Target, a DUF4276 family protein from Methylobacterium: MSWLVVGLFSEGPTDRRFLPRIVYRTLLGIVQAEAARAVELQEDIVAYIEKPNAERAELVCRDRESVDLFVIHADASRSLVDQIEARLIGQVRASARAACAMTEARIVPLIPVRETEAWMLADPDAVARVFGFSAWPERVAVSWYPERAETVEDPKRTLTEAVRALFGGRKARRVPGPEGLFDQIAEEIDLRRLARLPSYQQFEADLRSGLGALGILRRAP

Starting binder, a nanobody: QVQLQESGGGTVQPGGSLKLSCSAAPEIASRITNMGWFRQAPGQEREFVAGIIRSAGSTYYADSVKGRFTISRDNAMNAVYLQMNSVKAEDTAVYYCAARLSNPDGSATGGKEYWGQGTQVTVSS

This is the structural model for those sequences.
Amino acid sequence: MSWLVVGLFSEGPTDRRFLPRIVYRTLLGIVQAEAARAVELQEDIVAYIEKPNAERAELVCRDRESVDLFVIHADASRSLVDQIEARLIGQVRASARAACAMTEARIVPLIPVRETEAWMLADPDAVARVFGFSAWPERVAVSWYPERAETVEDPKRTLTEAVRALFGGRKARRVPGPEGLFDQIAEEIDLRRLARLPSYQQFEADLRSGLGALGILRRAP
Amino acid sequence: QVQLQESGGGTVQPGGSLKLSCSAAPEIASRITNMGWFRQAPGQEREFVAGIIRSAGSTYYADSVKGRFTISRDNAMNAVYLQMNSVKAEDTAVYYCAARLSNPDGSATGGKEYWGQGTQVTVSS
Repeated sequence: MSWLVVGLFSEGPTDRRFLPRIVYRTLLGIVQAEAARAVELQEDIVAYIEKPNAERAELVCRDRESVDLFVIHADASRSLVDQIEARLIGQVRASARAACAMTEARIVPLIPVRETEAWMLADPDAVARVFGFSAWPERVAVSWYPERAETVEDPKRTLTEAVRALFGGRKARRVPGPEGLFDQIAEEIDLRRLARLPSYQQFEADLRSGLGALGILRRAP
Repeated sequence: QVQLQESGGGTVQPGGSLKLSCSAAPEIASRITNMGWFRQAPGQEREFVAGIIRSAGSTYYADSVKGRFTISRDNAMNAVYLQMNSVKAEDTAVYYCAARLSNPDGSATGGKEYWGQGTQVTVSS
């Protein structure tokens, strides 16, 4: 039986509330469907909080015997995968390979377009449920296309305004901001709706590549 | 042959505290990369509780115990402890110590695992 340990490099407290649960649920789905052997997963991750890019390869090398996969979160500025953010993660991969012979596929990019909130916008019904609604109310317009949530120019503002709209706009100042409930949104979100987003598809593919490099996955027929 | 030995189990009232200990045999201690606690209630699958890594001492927890339980270790990774605070009826289970060892080639992938015999924790009024 394999005991799989995952680390997550994240930038701020809101990402720490949302991303660990999404990483866990995505891993669980892949392992349940594709693992060649039994795998024990933790629900929590080894946290690497606000670490400068220059320090990341050293931390990867320090922990490479204890942590099987290192997920590195970065927000892409304007594209599906911003070349700058992907290049910076590529530098961590190359440096860790040079310093400690680290297998590059064990370093897994997680790069939402613009902001992590873009992934939450993929499932407005999950957001509504967290705030006590059975589904997104028909009388409250969803001002974006959830299947194209990565085209939203300002996902954070869009999410905040959408929650305010659930509670009648101005009354929303008496409702806790959505950031306090990101862990609940991560639990409620339908991963199939996330899977419509190219940035999540890329994360899932890179996660499979890492699991494959660890020898965990069955070969497809 | 016993490679991991748990102790400290017993009966505790809801809201109370209990500390579990696990010691590793000397012949495996230097190769341990991770230690942790798992638990199994009657009729349930075994579930993860808490873990700690050798290199940095970083800890991680199941959501159900986060903020109530604390895992710790000695510096040599010869022993691991689980401080259980604010215990609840659903914490009633057999608690197993587990250790993961590095592969001989130094990789972190799927190395040999050892499990203790288990220690019973019962939370009752």

The site combined strand residues near the target's N-terminus (S2 to V5), a strand-and-loop stretch from E40 to V46, and a helix and loop running from R62 to D68. It mixed acidic side chains with the nonpolar surfaces of W3 and V46. In the starting model, the nanobody's CDR1 and CDR3 met target W3, E65 and S66, CDR2 reached target V46 and the helix, and the framework lay along target E40 to D44.

All structures and binding changes here were computed, and none was measured in the lab. Numbering is sequential along each chain and follows no antibody scheme. Substitutions are always in the binder, and each mutant was compared with the reference, the best design up to that point.

## Mutant 1: S58H/Y60L/R100Y

Under S58H/Y60L/R100Y, interaction with the target was predicted to be strongly disfavored. The mutant could not be placed reliably, so only the old contacts offered clues. In CDR3, R100 had formed a salt bridge with target D68 and hydrogen bonds to the backbone of target W3, E65 and S66. Tyrosine lacks both the charge and the multiple donors for that role. In CDR2, Y60 had rested on target Q42, D44 and V46, while S58 only grazed V46. Losing the arginine was a plausible cause, though it was not tested alone.

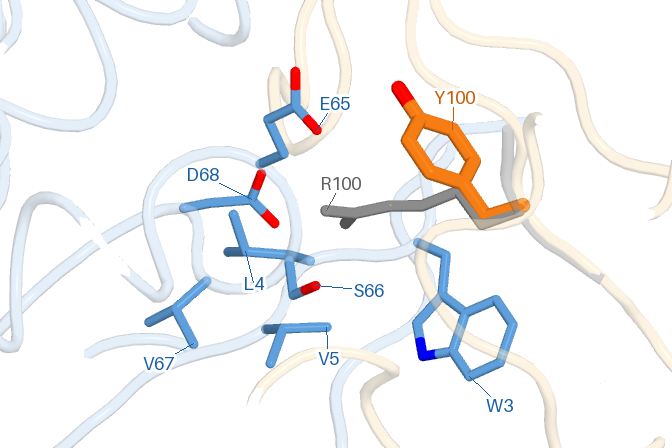
R100Y near target W3, E65, S66 and D68, with the mutant laid onto the earlier pose; the old side chain is gray, the new one orange and the target's residues blue. The close-ups each come from a single predicted structure, whose polar contacts are dashed; the text follows the consensus of the predictions, so the two can differ.

## Mutant 2: A56S/E113T

With A56S/E113T, modelled affinity increased. CDR2 position 56 only brushed target R62 and D63, before and after. In CDR3, E113 had lain against target S2 and hydrogen-bonded to the W3 backbone, whereas T113 packed against W3. A close approach between binder D63 and target E43, both negative, also disappeared. Removing a negative charge may have suited this acidic site, but neither substitution could be credited separately. The mutant became the reference.

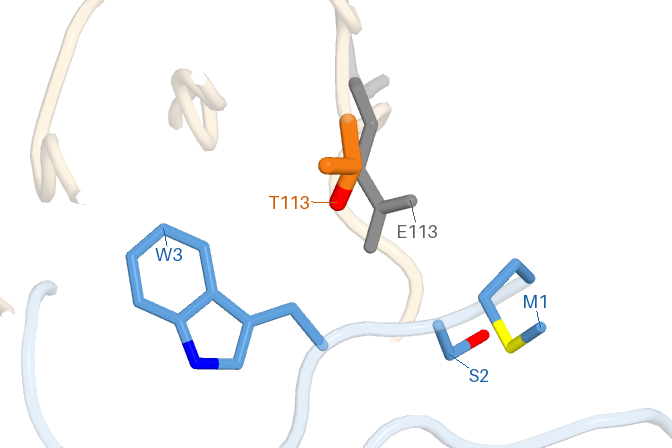
E113T beside target M1, S2 and W3.

## Mutant 3: N34Q/S58G

The predicted effect of N34Q/S58G on binding was about neutral. In CDR1, N34 had packed against target W3 and S66 and hydrogen-bonded to the S66 backbone. Glutamine, one carbon longer, kept the W3 contact but bonded to target Q42 instead. G58 had no consistent contact, and binder R100 lost its bond to the target E65 backbone while gaining packing on S66. Gains and losses apparently balanced, and the reference was kept.

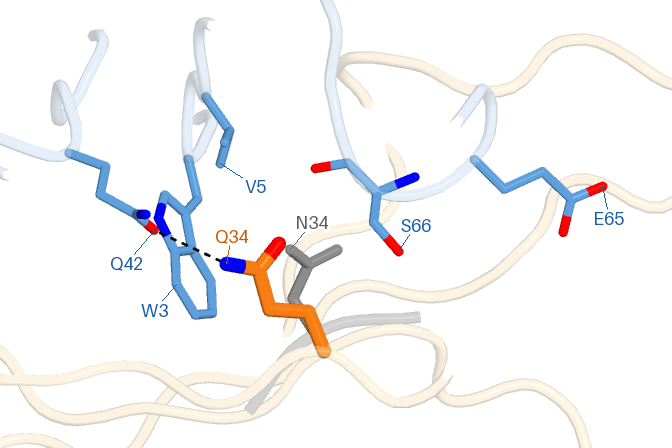
N34Q among target W3, Q42 and S66.

## Mutant 4: N34Q/M35P

Under N34Q/M35P, the modelled interaction was disfavored. Q34 again switched to target Q42, and neighboring position 35 remained at the edge of target W3. This time binder R100 lost its backbone bonds to both target W3 and E65, and binder T109 left target L214. Since N34Q had been tolerated in another pairing, suspicion fell on proline, which restricts the backbone and removes its amide hydrogen. Neither substitution was retained.

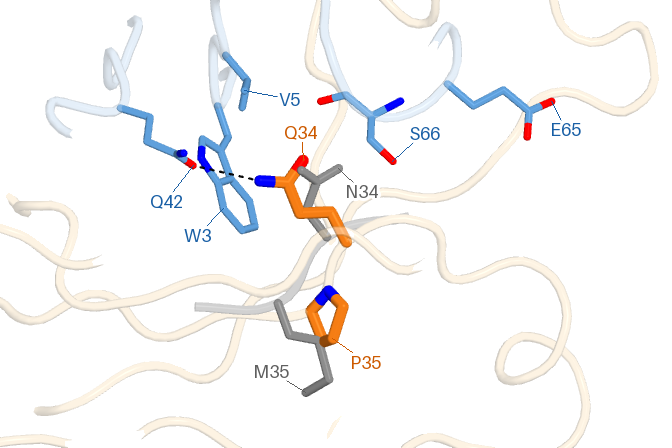
N34Q/M35P near target W3, Q42 and S66.

## Mutant 5: G36R/S55T

With G36R/S55T, predicted affinity fell sharply. At the end of CDR1, G36 had scarcely reached target W3, while R36 packed against it and hydrogen-bonded to target Q42. In CDR2, T55 preserved serine's hydrogen bond to target D63 and its packing on R62, losing only the packing on D63. These contacts did not explain so large a drop, although a long side chain may have been hard to fit where glycine had been. The reference stood.

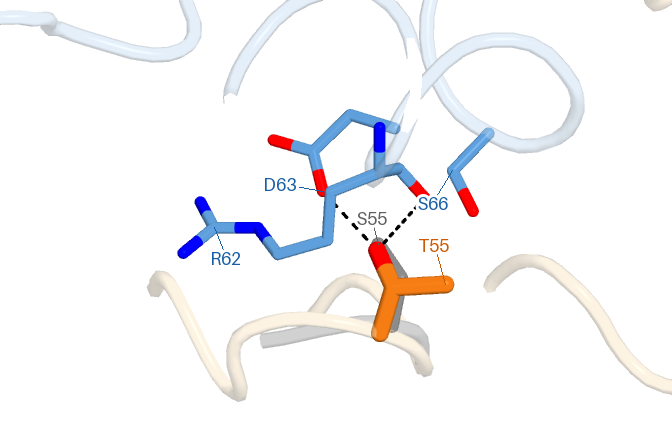
S55T facing target R62, D63 and S66.

## Mutant 6: S55M/T109M

The computed effect of S55M/T109M on binding was detrimental. In CDR3, M109 extended threonine's contact with target L214 across a largely hydrophobic patch that included L4, V39 and I216. M55, however, had no hydroxyl to bond to target D63 and only skimmed R62. The framework salt bridge from binder K66 to target D44 also broke. The added nonpolar contact seemingly failed to offset these polar losses, and the mutant was dropped.

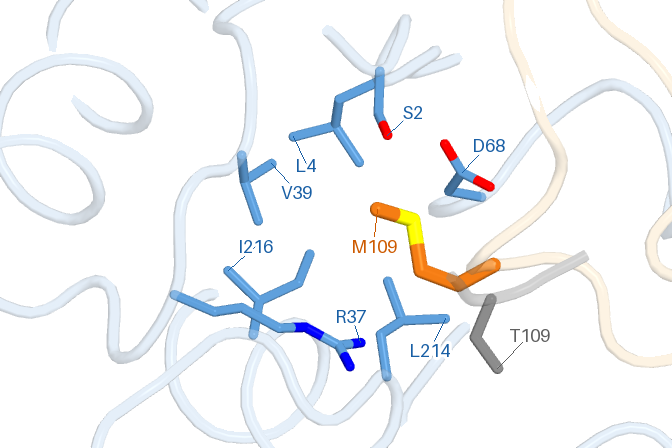
T109M beside target L4, V39, L214 and I216.

## Mutant 7: N34F/S56R

Under N34F/S56R, interaction was predicted to be far less favorable, and no dependable complex emerged. Phenylalanine could not reproduce the hydrogen bond from N34 to the target S66 backbone, and it demanded more room beside target W3. Arginine added bulk and positive charge at a position bordering target R62 and D63. Either could have been responsible, and the reference was unchanged.

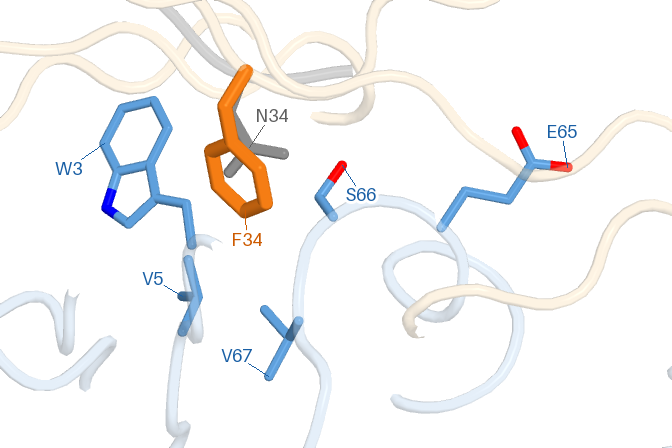
N34F near target W3, V5 and S66.

## Mutant 8: N34Q/Y60I/A108P

With N34Q/Y60I/A108P, expected affinity decreased steeply, and the binding mode became uncertain. Isoleucine removed the flat ring with which Y60 had covered target Q42, I45 and V46. Proline constrained CDR3 where A108 had only lightly met target R64, E65 and R106. Given the earlier tolerance of N34Q, these two were the likelier causes. Nothing was carried forward.

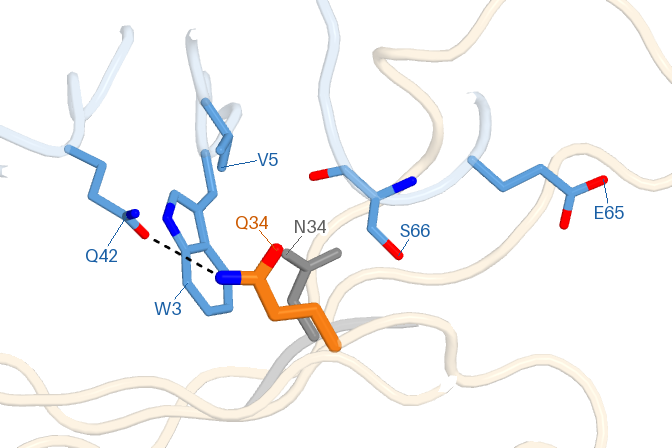
N34Q with target W3, Q42 and S66.

## Mutant 9: A108Y/T109I/T113P

The modelled effect of A108Y/T109I/T113P on binding was roughly neutral. Y108 left alanine's marginal position near the target helices and packed against target S2, L214 and I216. I109 gave up target L214, and P113 kept only a glancing contact with target W3. One CDR3 residue appeared to have taken over the hydrophobic patch from its neighbor without net gain, so the reference stayed.

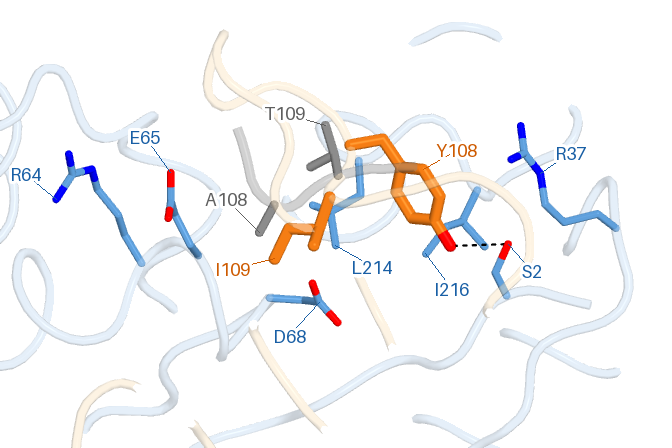
A108Y/T109I near target S2, D68, L214 and I216, with the old binder laid onto the new pose.

## Mutant 10: T33I/R100Q

Under T33I/R100Q, the computed interaction was heavily disfavored, with no trustworthy pose. In CDR1, T33 had packed against target E65 and bonded to target S66 through the backbone, a bond isoleucine could in principle retain. Glutamine can donate hydrogen bonds, but it is shorter than R100 and cannot form a salt bridge with target D68. The result again suggested that the arginine mattered, and the mutant was discarded.

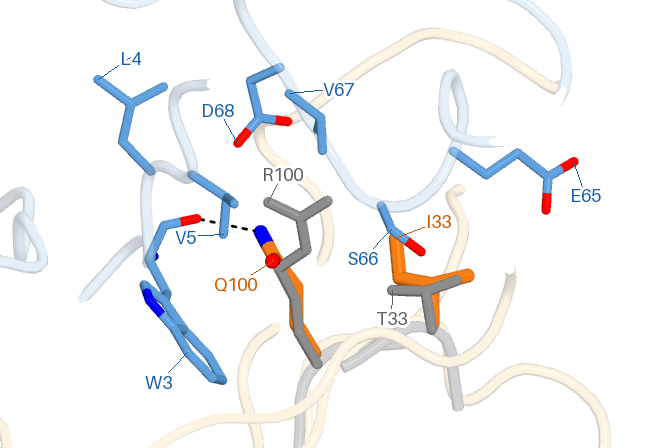
T33I/R100Q around target W3, E65, S66 and D68.

## Mutant 11: Y60K/R100S

With Y60K/R100S, predicted affinity dropped greatly, and the model found no convincing placement. Serine was presumably too short to link target W3, S66 and D68 as R100 had. Lysine might have complemented the nearby target E43 and D44, but offered no ring to cover target V46. Both positions had been altered in earlier large losses, so their contributions remained entangled. The reference held.

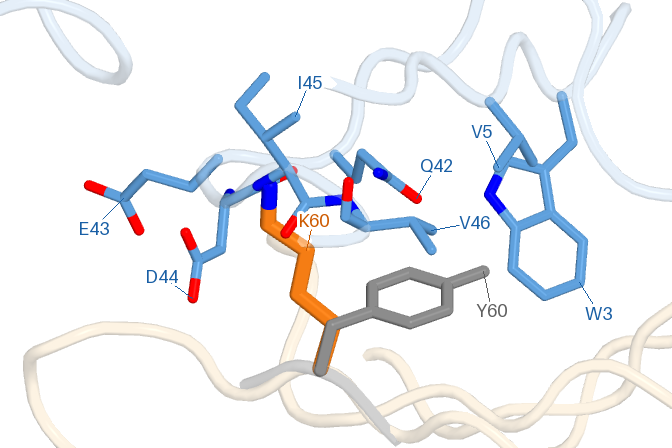
Y60K near target Q42, D44 and V46, with the mutant laid onto the earlier pose.

## Mutant 12: N34L/T113W

The predicted effect of N34L/T113W on binding was severely detrimental, and the complex was poorly defined. Leucine is close to asparagine in size but cannot make its hydrogen bond to the target S66 backbone. Tryptophan put a large ring where the compact T113 had met target W3. Lost polarity, crowding or both may have contributed, and neither substitution was kept.

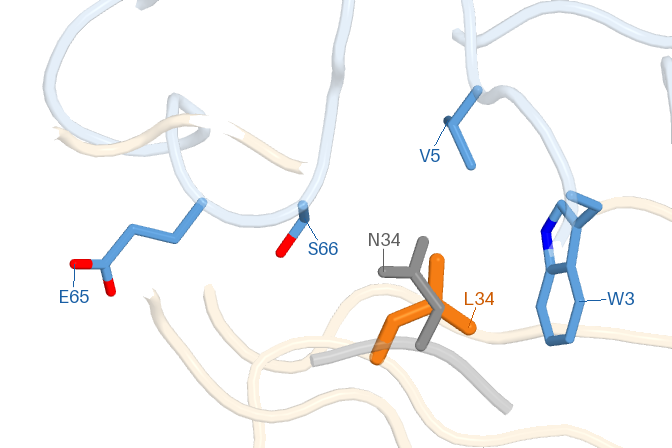
N34L beside target W3, E65 and S66.

## Mutant 13: N34R/G36Q/Y60F

Under N34R/G36Q/Y60F, interaction was predicted to be much weaker. The new contacts looked attractive individually. R34 bonded to the backbone of target W3 and S66 and formed a salt bridge with target D68, while Q36 and F60 both packed against target W3. Yet binder R100 lost its hold on W3, and binder F38 left target E40. The new side chains may have competed for partners that were already well served. The reference remained in place.

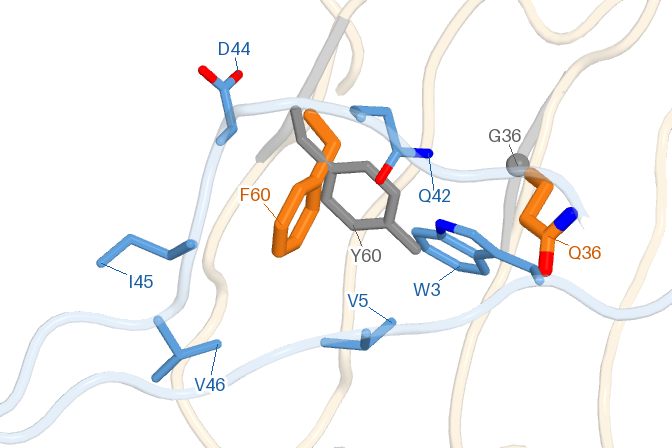
G36Q/Y60F near target W3, V5, Q42 and V46, with the old binder laid onto the new pose.

## Mutant 14: I53L/G110P

With I53L/G110P, computed affinity increased. In CDR2, L53 kept isoleucine's packing on target V46 and S66 and exchanged target D63 for V67. In CDR3, G110 had hardly reached target R37, whereas P110 packed against target D68, L214 and I216 and made a backbone hydrogen bond to target S2. Binder T109 lost its packing on target L214, and binder R46 gained a salt bridge with target E40. Proline may have steadied the loop against the hydrophobic patch, though its effect was not isolated. This mutant became the reference.

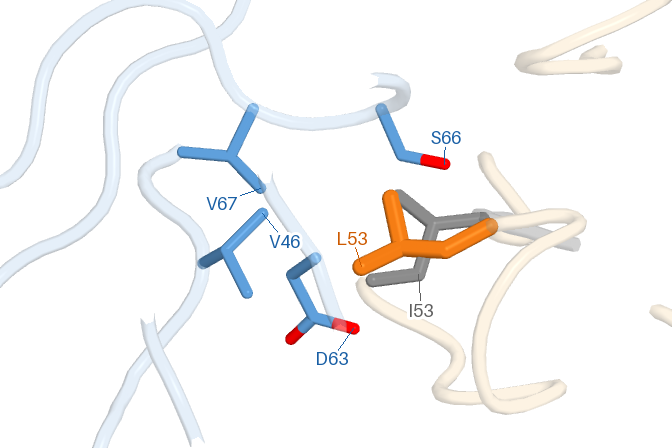
I53L against target V46, S66 and V67.

## Mutant 15: L53R/A108G/T109L

The modelled effect of L53R/A108G/T109L on binding was favorable. R53 gave up leucine's packing on target V46 and V67, stayed against S66 and formed a salt bridge with target D63, despite the positive target R62 nearby. L109 lost threonine's hydrogen bond to the target L214 backbone and took over packing on target R106 from position 108, now glycine. Binder R46 went from a salt bridge with target E40 to simple packing. The new charge pair was a reasonable but unproven explanation for the gain, and all three substitutions were kept.

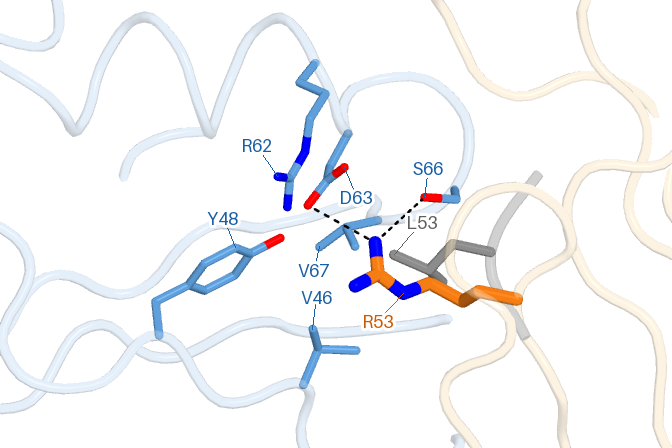
L53R near target R62, D63 and S66.

## What the predictions favor

Mutant 15 was the best design overall. It differed from the start by I53R/A56S/A108G/T109L/G110P/E113T and was predicted to bind far better, with a confidently modelled interface.

Final sequence: QVQLQESGGGTVQPGGSLKLSCSAAPEIASRITNMGWFRQAPGQEREFVAGIRRSSGSTYYADSVKGRFTISRDNAMNAVYLQMNSVKAEDTAVYYCAARLSNPDGSGLPGKTYWGQGTQVTVSS

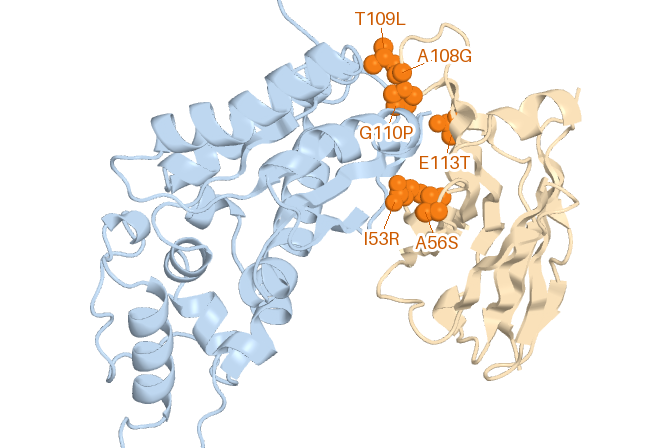
The final complex, with the target in pale blue, the binder in pale orange and the side chains that differ from the start as orange spheres.

The predictions favored a core built around target W3, S66 and D68. Binder position 100 was best kept as arginine, which paired with D68 and bonded to exposed backbone. Position 34 suited an amide, with asparagine retained and glutamine tolerated once, and position 113 suited a compact threonine against W3. Along target E40 to V46, the preferred designs kept the aromatic binder residues F38, F48 and Y60, together with the salt bridge from binder K66 to target D44.

The gains came with changes around that core: arginine at binder position 53 facing target D63, leucine at 109 against target R106, and proline at 110, although the proline was not among the final design's main contacts. Because substitutions always came in groups, these preferences are inferences.

The predictions argued against replacing binder R100 or Y60, putting hydrophobic residues or arginine at 34, enlarging G36, placing proline at 35, or changing S55. Extra contacts alone did not signal better predicted binding, particularly when they came at the expense of the existing hydrogen bonds and salt bridges.